# A nanobody against the sheet face of an HPF/RaiA protein

A protein face that mixes greasy and charged side chains poses a chemical problem: a partner must cover the hydrocarbon without stranding the charges away from water. The HPF/RaiA family ribosome-associated protein of Limnohabitans sp. presented such a face on its β-sheet. All structures and binding effects described here were computed, and none was measured.

Target: MSNHKPISLQVIFRDLDVSQALEAKVREKIDKLGQFYPNIESCRVVIEQLHKHQQRGKHFRVLIDLKVPGHELIAEREPDQNPAYTDVYVALRDAFRAMRRQLEDLVHRQQGHTKHHILV

Starting nanobody: QVQLVESGGGLVQAGGSLRLSCAASGSISSDTLAGWYRQAPGKERELVAAITSRGGTAYADSVKGRFTISRDNAKNTVYLQMNSLKPEDTAVYYCNFLDFSSTPRTSRGKDYWGKGTPVTVSS

Structure prediction before any mutation:
Amino acid sequence: MSNHKPISLQVIFRDLDVSQALEAKVREKIDKLGQFYPNIESCRVVIEQLHKHQQRGKHFRVLIDLKVPGHELIAEREPDQNPAYTDVYVALRDAFRAMRRQLEDLVHRQQGHTKHHILV
Amino acid sequence: QVQLVESGGGLVQAGGSLRLSCAASGSISSDTLAGWYRQAPGKERELVAAITSRGGTAYADSVKGRFTISRDNAKNTVYLQMNSLKPEDTAVYYCNFLDFSSTPRTSRGKDYWGKGTPVTVSS
């Protein structure tokens, strides 16, 4: 069932223009995450351009709100002073890596202390 | 029109506690990401804590274990309980509501900010 339905996705842009290219990249990343964890119910991604006063170009924060059965997971990343983190795609990659770690931790807890897969 | 009313800031000794409140009024939906941001002089604004309408939370590493975000959806109010305060927590604290009630699925969010409430932690 989940393999035939795309994961429900909402992408919200704060302080930058809507970008179909960014939306497509987010879709790509959530679909890959769904291959790891098929039971994702929905995903919301907030992409924010940060205001910088003292230095170098634009910086981006990405927040991911992921709904799975019985849980809601939040991952947030703000690229630091690394020039590669002035690229919104780097911020997106890092946020999804953080979400993947939370999902891995959730899976390990469920396999060790099963709420959904209780053995008889 | 949405207005945010913040309260609870002030001066406190290190180790003390404060509770911030932020009530949203006006035409805001119940489907929001609420949060607290802070900005110290000469520094960038940073996320402190965020909470979804379903209760999912995120915290900055620097406040995890000391601060607790909560919300009352019926009152459209978000709270930040700040315990074990340190001088490094000194900043202006801003509440924020990002309204997700949007069709199409990709949009510029309806984003609302408070005026900020100063918090000073003296040693």

Residues were numbered sequentially along each chain, without an antibody numbering scheme. Each mutant was built on the best design so far, the incumbent, and compared with it.

## CDR2 and the adjoining loops

The G56Y mutant was predicted to perform better against the target than the starting design. The binder's Gly56 had offered only a backbone hydrogen bond to the target's Glu72, whereas tyrosine lay against both His71 and Glu72. The added contact surface probably helped, and this mutant became the incumbent.

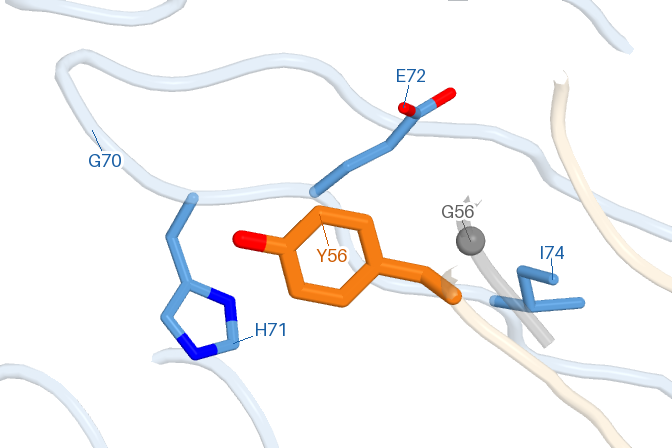
G56Y beside the target's His71 and Glu72, with the old side chain gray, the new one orange and target residues blue. Each close-up shows one of several predicted models, with close polar atoms joined by dashes; the description keeps to bonds found in a majority of the models.

With A58K and R105S, predicted binding improved, and both were kept. Lysine, like the alanine before it, rested on the target's Ile74, but brought positive charge to an acidic neighborhood. Serine in CDR3 only grazed the target in this model, without arginine's backbone bond to the target's Val11. Neither mutation could be credited alone.

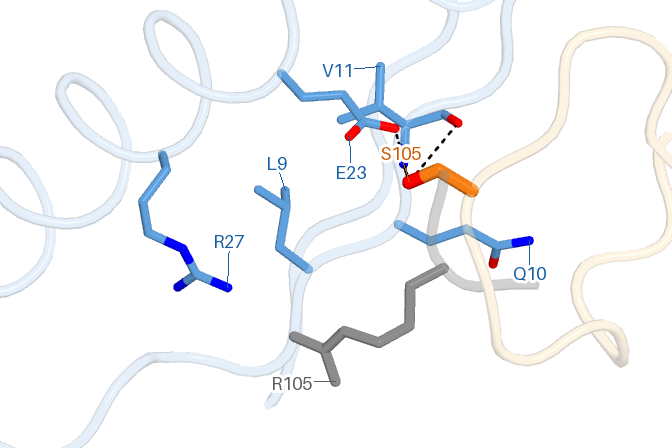
R105S near the target's Gln10, Val11 and Glu23.

Grafting F100I, S105G and S107F onto the incumbent greatly loosened its predicted grip. Isoleucine touched the target's Gln10 and Arg44 but lost phenylalanine's contacts with Ile12 and Asp65. The binder's Gly105 and Phe107 both made backbone bonds to the target's Leu9, suggesting that the loop had slipped along the strand.

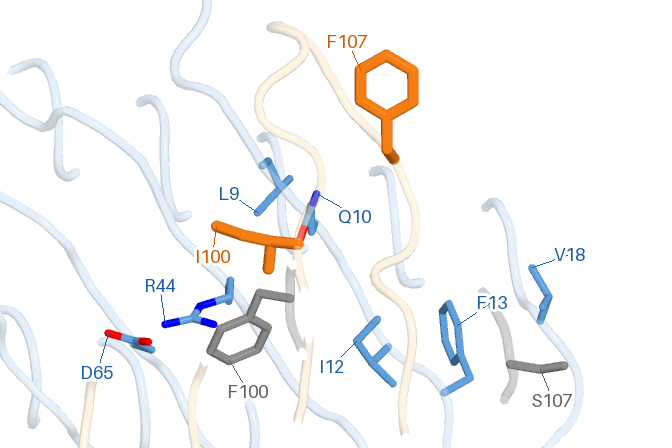
F100I and S107F among the target's Leu9, Gln10, Ile12 and Arg44.

After A50V, Y56V and S102F, the binder was predicted to hold on more tightly, and all three were carried forward. Its Val50 reached the target's Leu63, a hydrophobic partner that alanine had missed. The binder's Val56 retained contact with the target's Glu72 but not His71, and Phe102 gave up serine's backbone bond to the target's Gln10. The new nonpolar contact may have outweighed these losses.

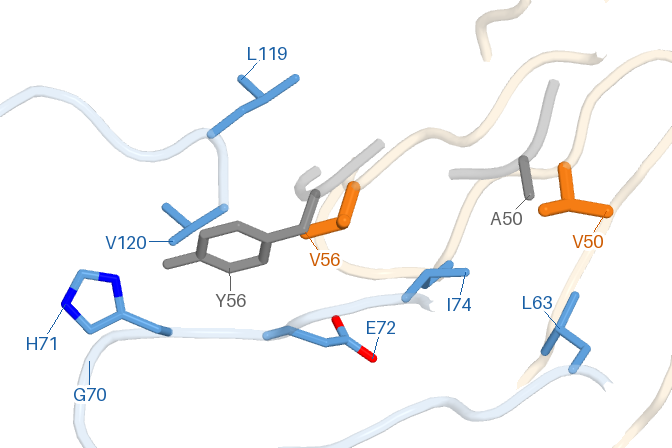
Y56V and A50V near the target's Leu63, His71, Glu72 and Ile74.

## Around the target's Arg44

The mutations D31S, V56I and F100M made the predicted hold far looser. Serine replaced the binder's salt bridges to the target's Arg44 and Lys67 with a backbone bond to Arg44. Methionine touched only the target's Arg44, abandoning Gln10 and Ile12, while isoleucine met Glu72 as valine had. Lost charge pairing and lost ring contact were both plausible causes.

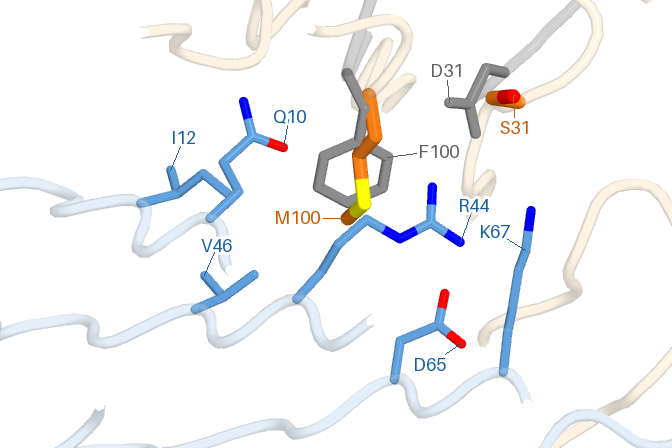
F100M and D31S near the target's Ile12, Arg44 and Lys67.

The F100Y mutant performed on par with the incumbent in the prediction and was not adopted. Its ring still covered the target's Ile12 and Arg44, and its hydroxyl could now bond to Asp65. A new hydrogen bond often merely repays the cost of shedding water, which may explain the tie.

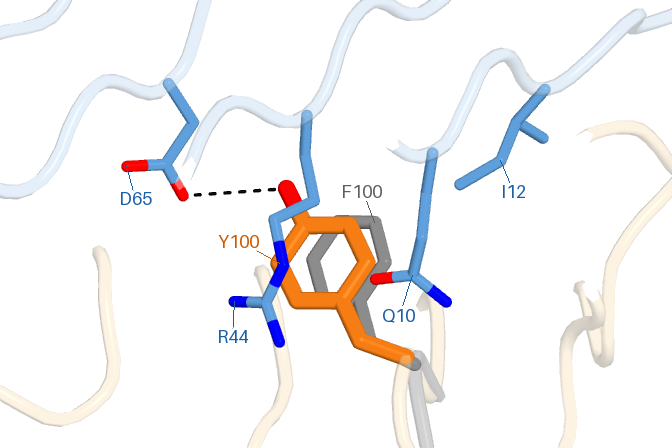
F100Y among the target's Gln10, Ile12, Arg44 and Asp65.

## The strand from Gln10 to Arg14 and its neighbors

With T103N, S105T and D111N, predicted binding deteriorated. The binder's positions 103 and 105 lost their backbone bonds to the target's Gln10 and Val11. Neutral Asn111 still touched the target's Arg14 but could not form aspartate's salt bridge, so both backbone pairing and charge pairing suffered.

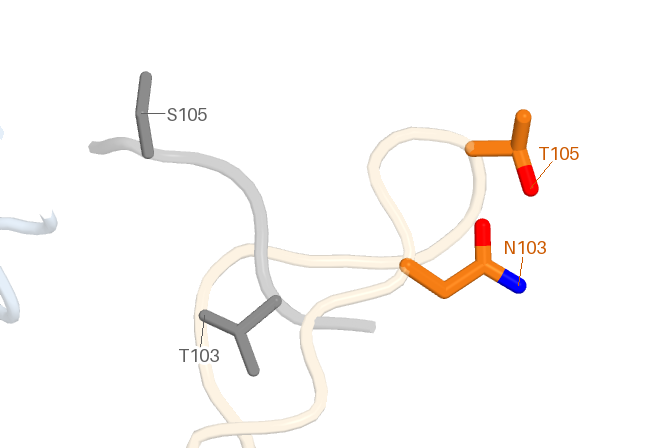
S105T and T103N, with the old binder overlaid on the new pose and no target residue near enough to draw.

Introducing N96Y, T106S and S107L greatly weakened the predicted grip, and no reliable binding arrangement emerged. In the incumbent, Asn96 had hydrogen-bonded to the target's Arg14, Thr106 had engaged Phe13 and Glu23, and Ser107 had paired with the backbone of Val11 and Phe13. Larger side chains may have crowded these sites, but the new contacts could not be read.

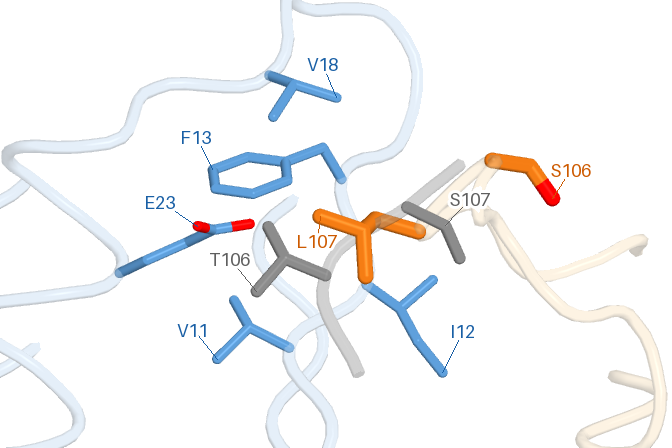
S107L and T106S near the target's Val11, Phe13 and Glu23.

After L33K, the binder was expected to hold on more loosely than the incumbent. Lysine preserved leucine's contact with the target's Leu63 but placed a positive charge near Arg14. Repulsion, and the cost of bringing a charge onto a greasy patch, were likely reasons.

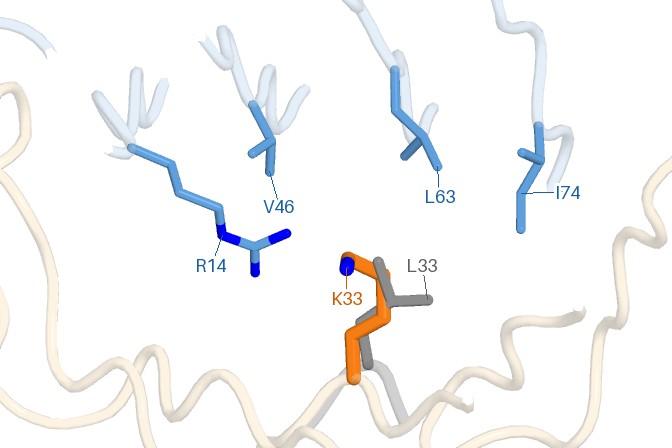
L33K near the target's Arg14, Val46 and Leu63.

The pair V56M and T106R left the modelled hold looser. Methionine kept valine's contact with the target's Glu72. Arginine might have paired with the target's Glu23, yet scarcely reached it, and lost threonine's hydrogen bond there and its contact with Phe13. The binder's Ser105 and Ser107 also lost their backbone pairing, suggesting that the long side chain fitted poorly.

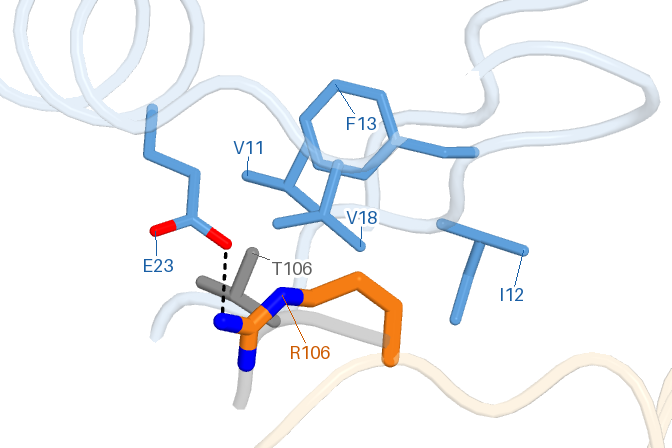
T106R near the target's Phe13, Val18 and Glu23.

The S105T mutant was predicted to perform about as well as the incumbent, which stayed in place. Threonine preserved the backbone bond to the target's Val11, so its extra methyl seemed tolerable. It was therefore unlikely to have caused, by itself, the decline seen alongside T103N and D111N.

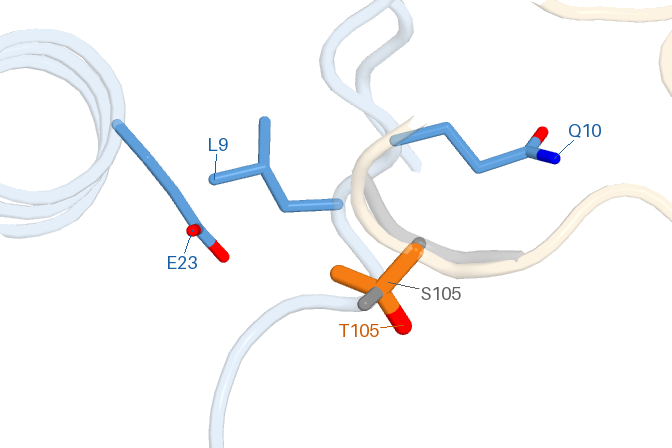
S105T near the target's Leu9, Gln10 and Glu23.

## The sheet face around Val46 and Leu63

With L33W and G109N, predicted binding deteriorated sharply. The binder adopted a different pose, in which tryptophan left the target's Leu63 for the target's own Leu33, Phe36, Arg100 and Glu104. Asparagine brushed the target's Glu28, where glycine had brushed Ile12. Either increase in bulk might have made the original fit untenable.

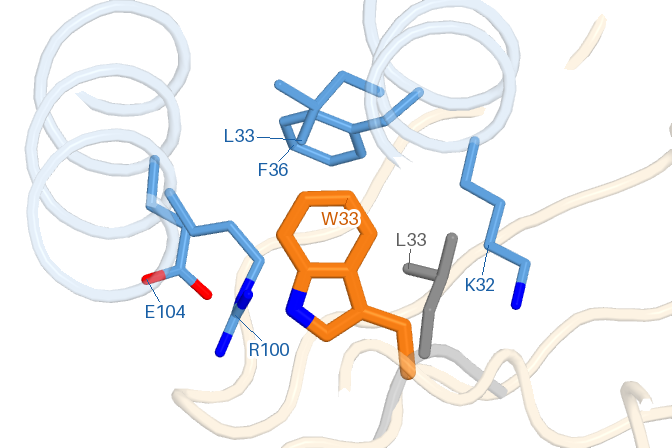
L33W near the target's Leu33, Phe36, Arg100 and Glu104, with the old binder overlaid on the new pose.

Grafting V50A, V56F and T103R onto the incumbent loosened its computed grip greatly. Alanine no longer reached the target's Leu63, and arginine lost threonine's backbone bond to Gln10. Phenylalanine added contact with the target's His71, as tyrosine had earlier, but any benefit was evidently outweighed.

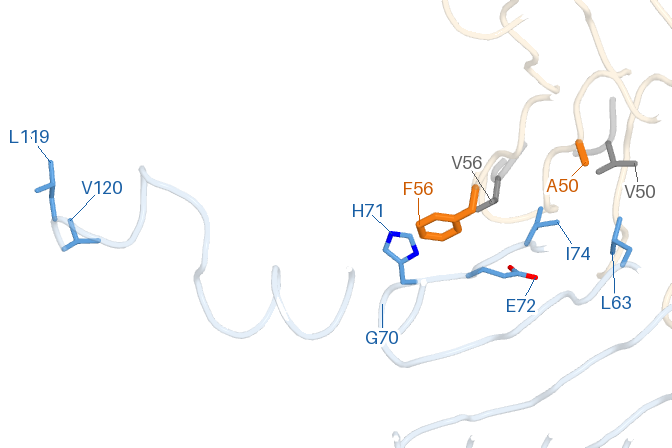
V56F and V50A near the target's Leu63, His71, Glu72 and Ile74.

After L98N alone, the binder was predicted to hold on far more loosely. Its Leu98 had bridged the target's Ile12 and Val46, while asparagine touched only Ile12, and the binder's Ser105 lost its backbone bond. An amide is similar to leucine's side chain in size, but these hydrocarbon partners offered it no hydrogen bonds, which probably made burial costly.

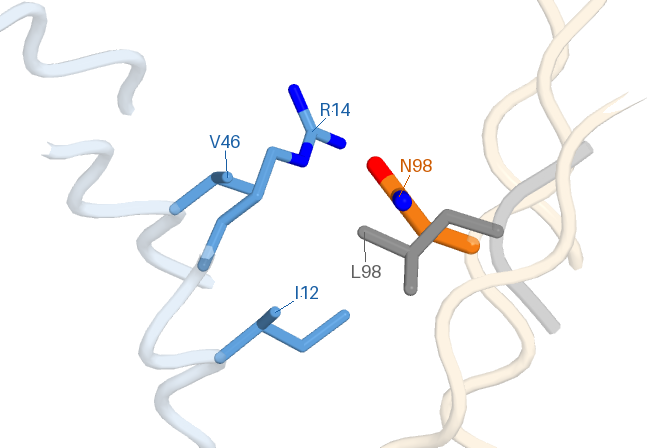
L98N beside the target's Ile12, Arg14 and Val46.

The mutations V56G, L98E and S105R made the predicted hold far looser, leaving no trustworthy pose. They removed the binder's side chain beside the target's Glu72, put a carboxylate at the position facing Ile12 and Val46, and enlarged the residue paired with Val11. The result was consistent with a nonpolar requirement at position 98, although it did not isolate that mutation.

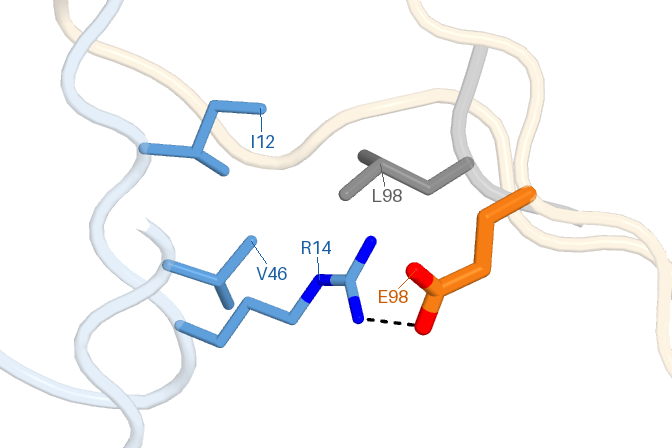
L98E beside the target's Ile12, Arg14 and Val46.

## CDR3 and CDR2 contacts on the flanks

The mutant carrying S105D and R108Y was predicted to perform worse than the incumbent. Tyrosine leaned on the target's Val18, giving up arginine's salt bridge to Asp17 and hydrogen bond to the Leu16 backbone. Aspartate lost the pairing with the target's Val11, perhaps because it was repelled by nearby Glu23.

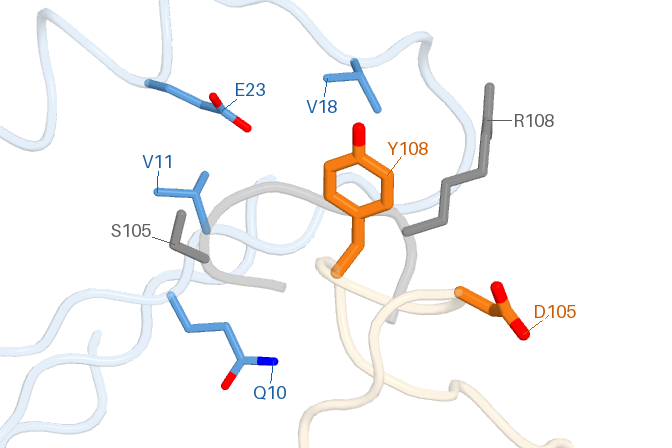
R108Y and S105D near the target's Val11, Val18 and Glu23, with the old binder overlaid on the new pose.

With V50A alone, predicted binding deteriorated. Alanine made no lasting contact where valine had met the target's Leu63. This reversal isolated a contribution from the binder's Val50, whose two extra methyl groups probably filled a gap.

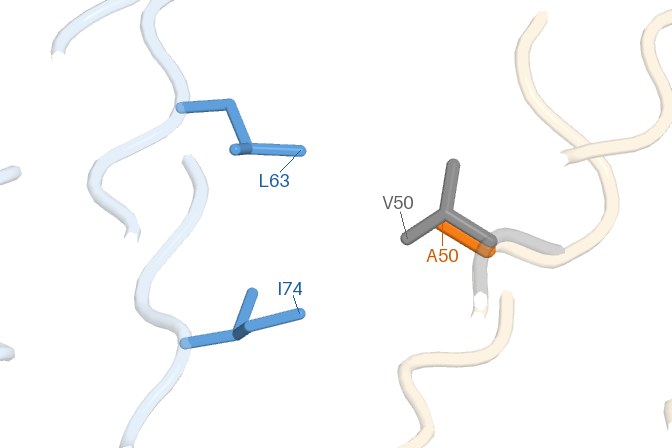
V50A near the target's Leu63 and Ile74.

## What the target asked of a binder

The best design carried A50V, G56V, A58K, S102F and R105S relative to the start. It was predicted to bind far better, with a confidently modelled interface.

Final nanobody: QVQLVESGGGLVQAGGSLRLSCAASGSISSDTLAGWYRQAPGKERELVAVITSRGVTKYADSVKGRFTISRDNAKNTVYLQMNSLKPEDTAVYYCNFLDFSFTPSTSRGKDYWGKGTPVTVSS

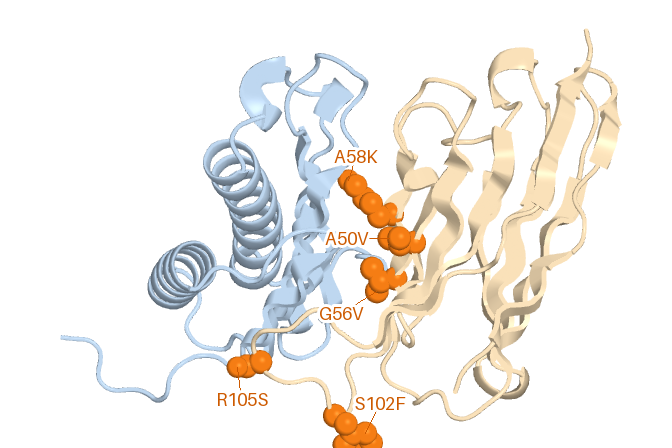
The whole final complex, with the target pale blue, the binder pale orange and side chains that differ from the start shown as orange spheres.

The predictions favored a nonpolar center: the binder's Leu98 over the target's Ile12 and Val46, and its Leu33 and Val50 against Leu63. Polarity at 98, positive charge at 33 and shrinkage at 50 each hurt alone. At binder position 100, phenylalanine and tyrosine served comparably over the target's Ile12 and Arg44. At 56, tyrosine beat glycine beside the target's Glu72, but valine was never isolated.

The favored designs also paired CDR3 with the backbone of the target's Val11 and Phe13, using serine or threonine at 105, threonine at 106 and serine at 107. Around this lay salt bridges from the binder's Asp31 to the target's Arg44 and Lys67, from Arg108 to Asp17, and from Asp111 to Arg14. These bridges and the residues at 106 and 107 were altered only in combinations, so their individual worth remained uncertain. On balance, the predictions favored keeping those charges paired and avoiding bulk that could lift CDR3 from the strand.